# Designing a minibinder for an AraC effector-binding domain-containing protein

Target sequence: MGYVIEMIETEEQPTLIMKAITPVGDLPKILGKAFGDIIGYIMELGEQPIGPAFVGYFNMDMEKLEVEIGFPVSKELPGKGEILAGHIPAGKQVTCMYKGPYMEMPPAYEAITDWMKENGHTPKGVVYEFYYNSPEEVPESELLTKIVFLVA

Starting minibinder: SLIREMFELIERLYKKLDDDFYEISFSAPLSLPLAEIEEEGEEVTEEEKERKIAKILLEILEKLIEELGGDAEEEDEELFEEFKRRVER

This is the structural model for those sequences.
């Protein structure tokens, strides 16, 4: 079964995030703390996220990954401490809803980049991953991850 | 394969860590450097792709073992050292 890839235009999406610069090896620890702190803060505000937890990657330097970690929210909400009011920018996105094991995702990324070349889309260098479930909830064959490339 | 074996150890180590650790895909870090090389017109063999992925997984494994510390099982530490030898030859 092939990958379902599409280009969409979106409106700006308010988020609550934490920013980090980190070696790739530290991501599990940083993400665990950030997701927990942010979801706790959203609930403290009496709000709910309107979509899944995400990581935004702003470079690919494995010693100094620049990431934004967070949740989409229905409106702009105030930050607190290291938790910041953020957004996913309005504009064009190339998206793929991937279902399957994480270790088998690299071919999906190859397919998306090939698709963008064939359809004339230029990546901006920012990629988001949205995690609709987790290995604690489902078998790896049922993991559901949305891949989003910001494009010009 | 080496990559599958490394992922299996990662998953096992996650089950021993507390809620402060989040298992993510790592797929963007594993994939985007390869896509950038091919976009620049260079061909990358499957062996080269696997080696790049394995190096990243090794770095993740090292940190997970360090976080477990004395709670790491001897069998898992020995498997990590075997992966390290295979990746770093």
């Amino acid at each position: 079964m092939g990958y379902v890839i599409e280009m969409i235009e979106t409106e700006e999406q308010p988020t609550l995030i934490m920013k980090a610069i980190t070696p790739v090896g530290d991501l599990p620890k940083i993400l665990g703390k950030a997701f927990g702190d942010i979801i706790g803060y959203i609930m403290e505000l009496g709000e709910q996220p309107i979509g899944p937890a995400f990581v935004g990657y702003f470079n690919m330097d494995m010693e100094k990954l620049e990431v934004e970690i967070g949740f989409p929210v229905s409106k702009e909400l105030p930050g607190k401490g290291e938790i910041l009011a953020g957004h996913i920018p309005a504009g064009k996105q190339v998206t793929c809803m991937y279902k399957g094991p994480y270790m088998e995702m690299p071919p999906a990324y190859e397919a998306i980049t090939d698709w963008m070349k064939e359809n004339g889309h230029t990546p901006k260098g920012v990629v988001y991953e949205f995690y609709y479930n987790s290995p604690e909830e489902v078998p790896e064959s049922e993991l559901l991850t949305k891949i989003v490339f910001l494009v010009a | 394969s080496l990559i599958r074996e490394m992922f299996e150890l990662i998953e096992r180590l996650y089950k021993k860590l507390d809620d402060d650790f989040y298992e993510i895909s790592f797929s963007a870090p594993l994939s985007l450097p390869l896509a950038e090389i091919e976009e620049e017109g260079e061909e990358v063999t499957e062996e080269e792709k696997e080696r790049k992925i394995a190096k990243i997984l090794l770095e993740i494994l090292e940190k997970l073992i360090e976080e477990l510390g004395g709670d790491a099982e001897e069998e898992d530490e020995e498997l990590f050292e075997e992966f390290k030898r295979r990746v770093e030859r």

All structures and binding effects described here are predicted by computation; none has been measured.

## Round 1: S25L/P29I

Both replacements fall in the binder's second helix, where S25 packs on target Y102 and hydrogen-bonds to E129, and P29 lies against target V24, Y57 and M62. The result is a large predicted gain, and this design becomes the current lead.

The pose shifts: L25 rests on target V24, G25 and P28, while I29 keeps V24. Binder Y14 gains a hydrogen bond to the target's G25 backbone, and binder F21 reaches target L31. Branched hydrophobic side chains probably suit this nonpolar patch, and removing proline may steady the helix, but neither replacement can be credited alone.

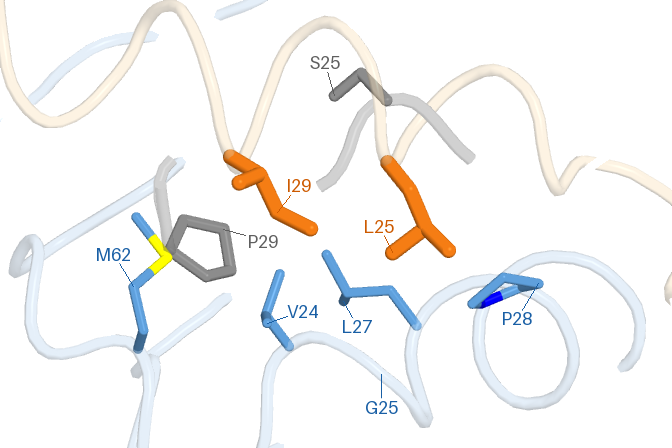
S25L/P29I by target V24, G25 and P28, with the old binder overlaid on the new pose, old side chains gray, new ones orange and target residues blue. Dashes in these pictures mark polar contacts in a single prediction; the description keeps to bonds found in a majority of the models.

## Round 2: I10A/K55E

Binder I10, in the first helix, and K55, in the third, have no steady contact with the target. Computed binding goes up, and the current lead now carries these replacements along with S25L/P29I.

Neither A10 nor E55 makes steady contact either. Elsewhere, binder S27 gains packing on target Y102 while binder F26 loses it. The contacts do not explain the gain.

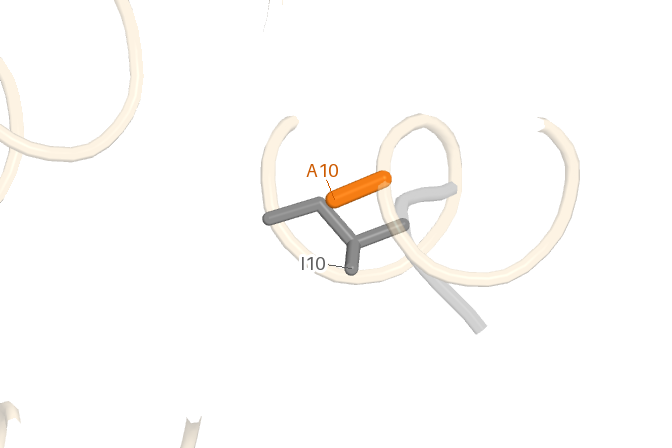
I10A, with no target residue near enough to draw.

## Round 3: F7Y/S27E

In the first helix, binder F7 packs on target M103. In the second, S27 touches target Y102 and hydrogen-bonds to its backbone. The variant ranks far worse than the current lead and is dropped.

It cannot be placed on the target with confidence. Glutamate may be too long for serine's niche and is unlikely to reproduce its hydrogen bond, though F7Y could also contribute.

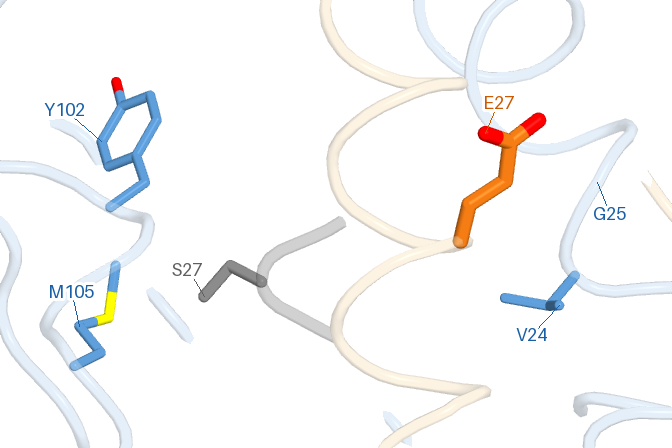
S27E overlaid on the earlier design's pose, near target Y102 and M105.

## Round 4: F7Y/L25P

Binder F7 rests on target M103, and L25 covers target V24, G25 and P28. Computed binding falls steeply, so the current lead stays.

Y7 still touches M103, but P25 meets target L31 in a shifted pose that lacks binder Y14's hydrogen bond. Proline is the likelier cause, since it offers less nonpolar surface than leucine and has no backbone NH to support a helix.

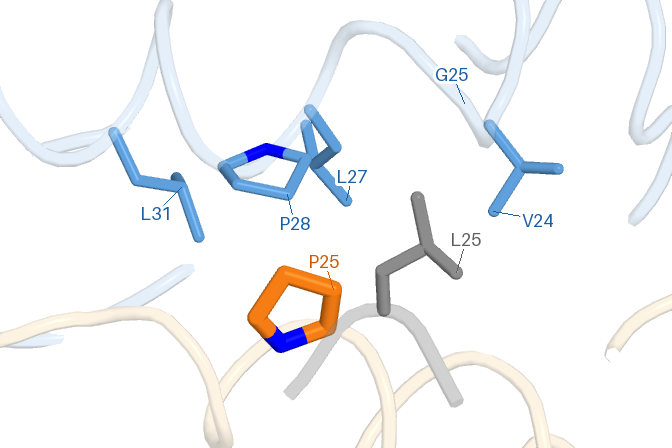
L25P beside target V24, G25, P28 and L31.

## Round 5: Y22V/S27D

In the second helix, binder Y22 only grazes target P28, while S27 hydrogen-bonds to the backbone of target Y102. This pair brings a large predicted loss and is set aside.

No reliable pose emerges. Aspartate is shorter than glutamate, so length may not be the only issue at position 27: a negative charge in place of the hydroxyl could be unfavorable too. The effect of Y22V cannot be separated out.

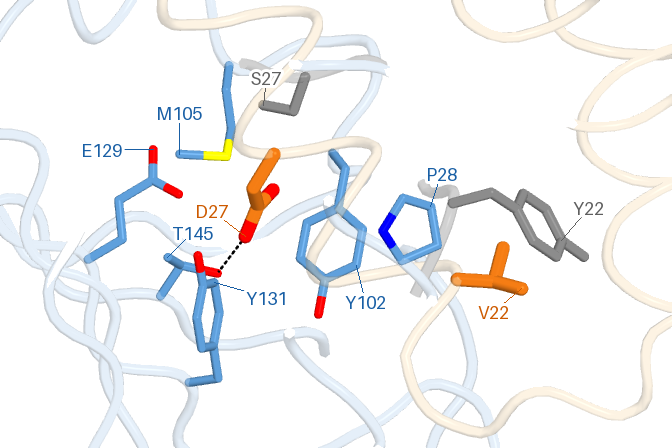
Y22V/S27D near target P28, Y102, E129 and Y131.

## Round 6: I29Y/L30F

These neighbors in the binder's second helix touch different target residues, I29 meeting V24 and L30 meeting M103. With both made aromatic, the design ranks much worse and is not kept.

The modelled binding position is uncertain. Rigid rings may crowd spaces that suit aliphatic side chains, although either replacement could be responsible.

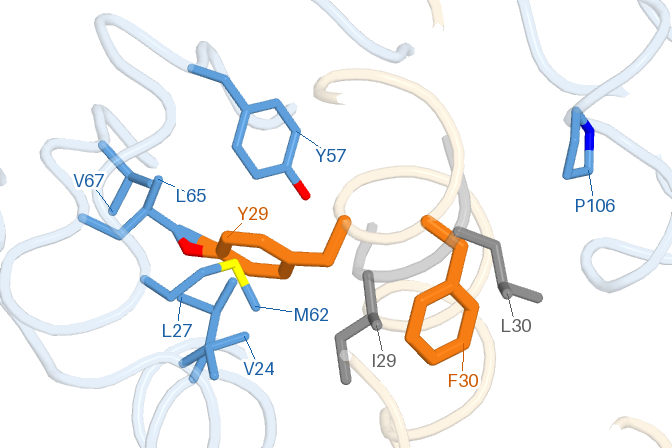
I29Y/L30F among target V24, L27, Y57, M62 and P106.

## Round 7: F21P/E67D

Binder F21, in the loop before the second helix, packs on target L31, G32 and F35. Binder E67, in the third helix, forms a salt bridge with target K29. Computed binding goes down sharply, leaving the current lead in place.

There is no trustworthy pose to inspect. Proline would give up the aromatic packing and constrain the loop, while aspartate keeps the charge but may fall short of K29.

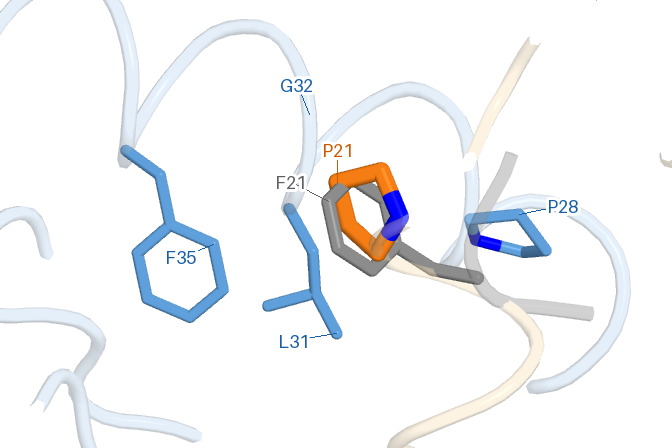
F21P next to target P28, L31, G32 and F35.

## Round 8: Y14N/D19E

From the first helix, binder Y14 packs on target P28 and hydrogen-bonds to the G25 backbone. Binder D19, in the following loop, forms a salt bridge with target K29. The predicted loss is large, and neither replacement is retained.

The complex is not confidently modelled. Because D19E preserves the charge, suspicion falls more on asparagine, which lacks tyrosine's ring and reach.

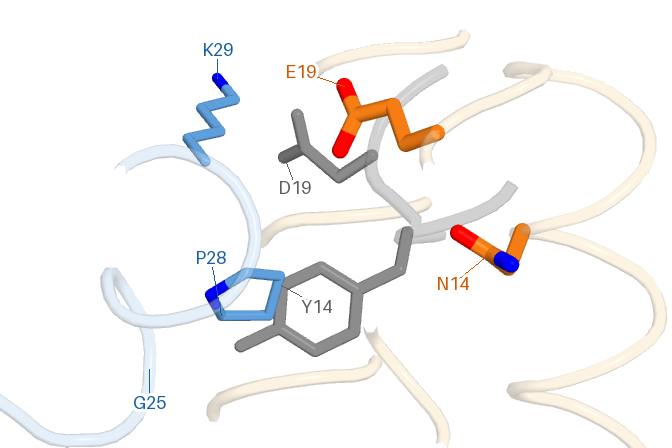
Y14N/D19E near target G25, P28 and K29.

## Round 9: L30W/E67A

Binder L30 lies against target M103, and binder E67 pairs with target K29. The design ranks far below the current lead, which stands.

The prediction settles on no dependable pose. Alanine cannot form the salt bridge, and tryptophan may be too bulky, as phenylalanine may be in round 6. Either could account for the result.

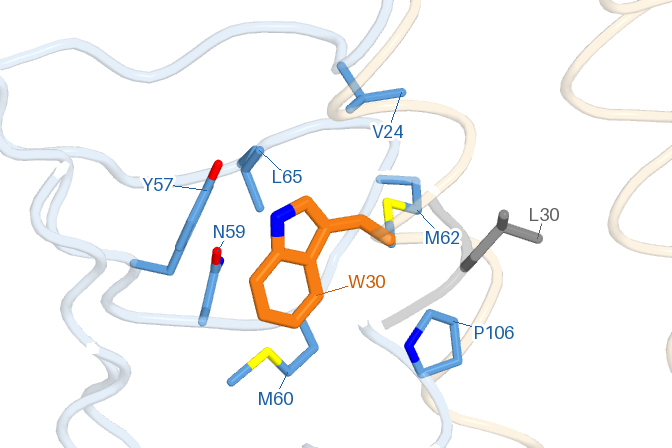
L30W overlaid on the earlier design's pose, among target Y57, M60, M62 and P106.

## Round 10: S27E/L34Y

Binder S27 hydrogen-bonds to the target's Y102 backbone, while L34, late in the second helix, packs on target P106, Y109 and E110. Computed binding drops a long way, and the variant is discarded.

The pose shifts, though Y34 keeps leucine's partners. E27 still touches Y102 but loses the hydrogen bond and sits near target E140, a like charge. That points toward S27E, consistent with the other acidic replacements here, without clearing L34Y.

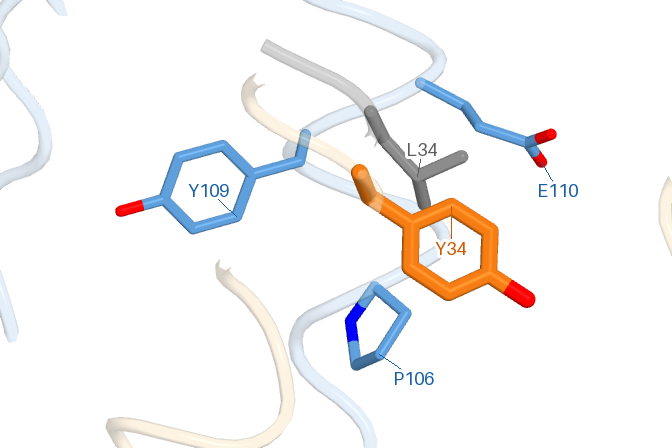
L34Y against target P106, Y109 and E110.

## Round 11: I24A/I37M

Binder I24, in the second helix, nestles against target L31, Y102 and Y131. I37, in the loop after that helix, touches target K117 and P123. A large predicted loss follows, so the current lead is unchanged.

A24 only brushes target L27, L31, Y57 and Y131, and M37 moves to target T113. Alanine probably leaves a hydrophobic pocket underfilled, and the loop's lost contacts may add to the cost.

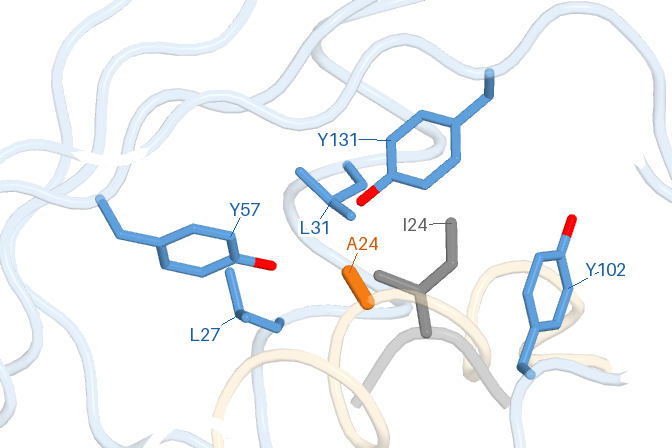
I24A amid target L27, L31, Y57, Y102 and Y131.

## Round 12: Y14G/L25P

Binder Y14 and L25 both touch target G25 and P28, and L25 also reaches V24. The variant ranks much worse and goes no further.

Binder G14 makes no steady contact, and P25 lands on target Y102 and Y131 in a shifted pose. Both side chains thus leave the same patch, which probably helps hold the binder's orientation. Glycine and proline may also weaken their helices.

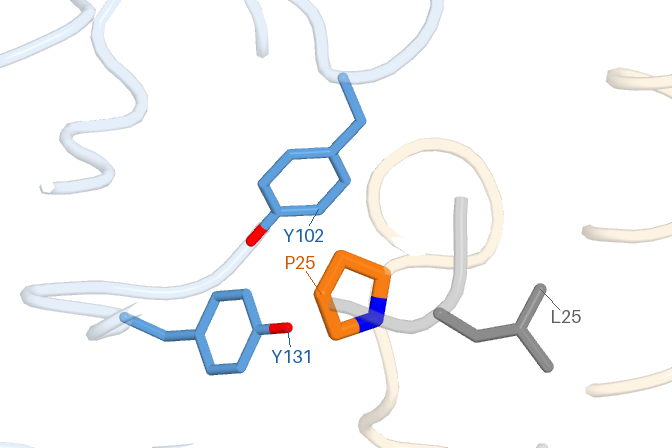
L25P by target Y102 and Y131, with the old binder overlaid on the new pose.

## Round 13: L32V/I37Q

In the second helix, binder L32 packs on target Y57, M60 and M62, while binder I37 lies on target K117 and P123. Computed binding goes down substantially, and the current lead holds.

The binder's placement is unreliable. Valine may be too short to fill the aromatic and methionine pocket, and glutamine brings a polar amide to a site of nonpolar packing.

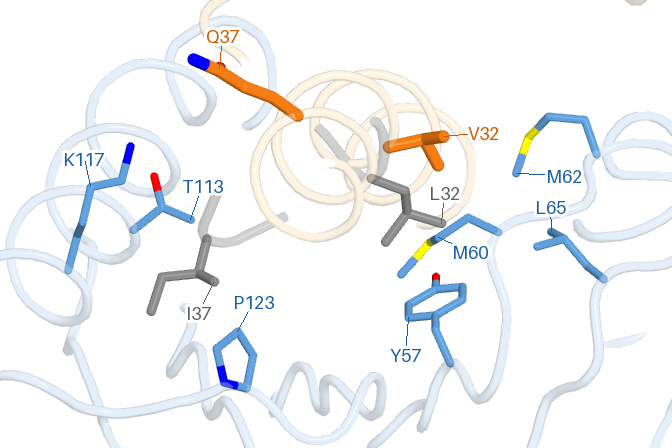
L32V/I37Q with target Y57, M60, M62, K117 and P123.

## Round 14: E36P/I37L

In the loop after the binder's second helix, E36 has no steady target contact and I37 touches target K117 and P123. These replacements give a large predicted loss and are not carried forward.

P36 remains without steady contact, while L37 meets target M60 in a shifted pose. Proline may redirect the loop, or isoleucine's particular shape may matter, since methionine also leaves the K117 and P123 site.

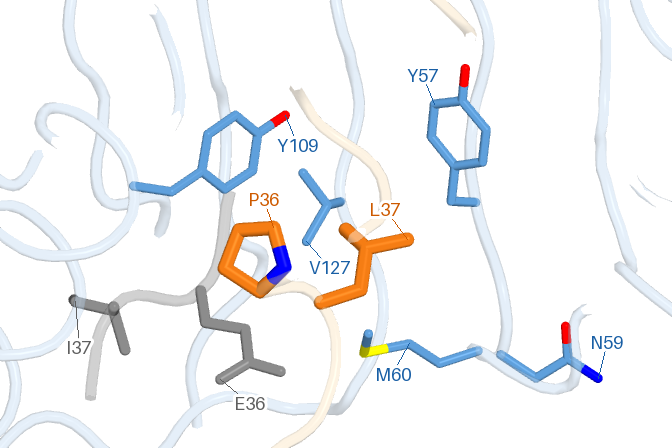
E36P/I37L near target Y57, M60 and Y109, with the old binder overlaid on the new pose.

## Round 15: E23V/L34M

Binder E23, early in the second helix, packs on target Y102, and L34 spans target P106, Y109 and E110. The pair ranks far worse than the current lead and is dropped.

V23 keeps Y102 and adds target P135, but M34 hardly reaches P106, and binder I37 loses target K117. Poorer packing at this end of the helix is a plausible cause, although E23V also removes a charge.

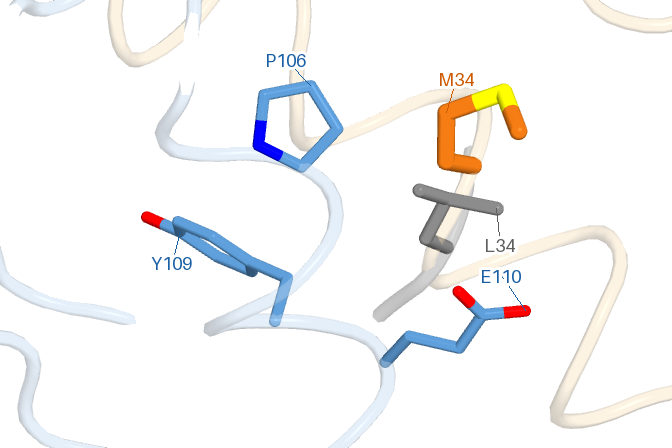
L34M near target P106, Y109 and E110.

## Round 16: F26W/L32F

Within the binder's second helix, F26 touches target M103, and L32 sits against target Y57, M60 and M62. Computed binding falls heavily, so the current lead remains.

No pose is predicted with confidence. Either larger ring could crowd the interface. Together with round 13, this suggests that leucine is about the right size at position 32, though no variant changes it alone.

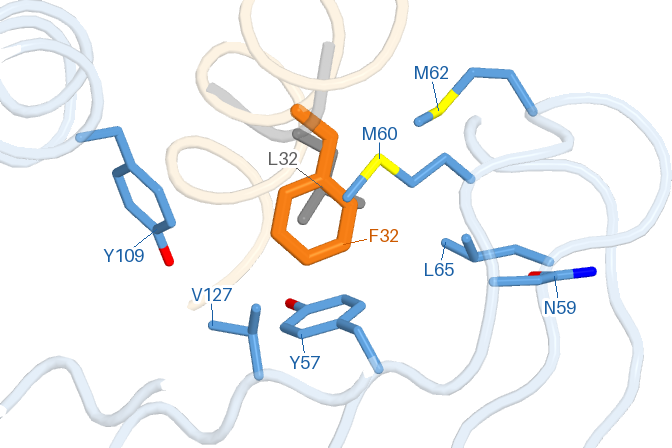
L32F surrounded by target Y57, M60, M62 and Y109.

## Round 17: P33Q/L34E

Binder P33 packs on target M62, and its neighbor L34 on target P106, Y109 and E110. The outcome is a large predicted loss, and the current lead is kept.

Q33 makes only faint contact with M62. E34 retains P106 but loses Y109 and brings its charge close to E110. Reduced nonpolar packing and charge repulsion probably both contribute.

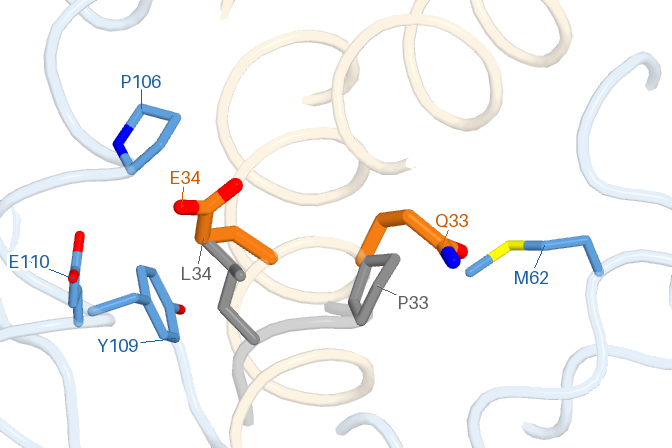
P33Q/L34E by target M62, P106, Y109 and E110.

## What the predictions favor

The best design is the one from round 2, carrying I10A/S25L/P29I/K55E. It ranks far better than the start in predicted binding, and its interface is confidently modelled.

Final sequence: SLIREMFELAERLYKKLDDDFYEILFSAILSLPLAEIEEEGEEVTEEEKERKIAEILLEILEKLIEELGGDAEEEDEELFEEFKRRVER

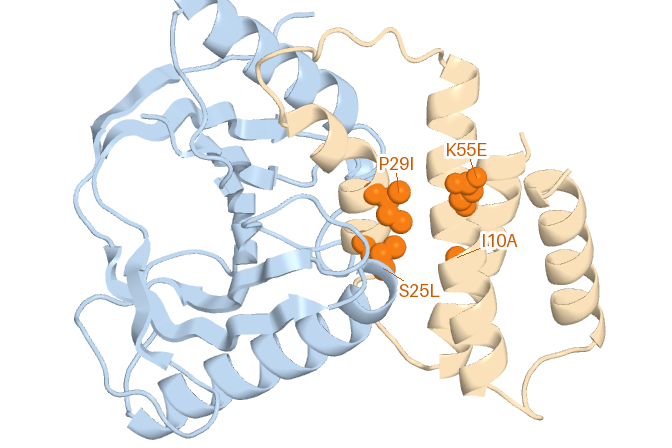
The whole final complex, with the target pale blue, the binder pale orange and side chains that differ from the start as orange spheres.

The predictions favor a largely hydrophobic interface centered on the binder's second helix. Because replacements come in pairs, each positional preference is an inference. Branched aliphatic side chains suit most sites: L25 and I29 at the target's V24 patch, I24 against target L31, Y102 and Y131, L32 against target Y57, M60 and M62, and L34 on target P106 and Y109. Binder F7, F26 and L30 cover target M103. In the flanking loops, binder F21 supplies a ring for target L31 and F35, and I37 packs on target K117 and P123.

The favored polar contacts are a small hydroxyl at binder position 27 for the target's Y102 backbone, tyrosine at 14 for its G25 backbone, and acidic D19 and E67 for its K29.

The predictions argue against acidic residues at binder positions 27 and 34, new prolines at 21, 25 and 36, smaller side chains at 14, 24 and 32, and bulkier aromatics at 26, 29, 30 and 32. Close fit appears to matter more than added hydrophobic bulk.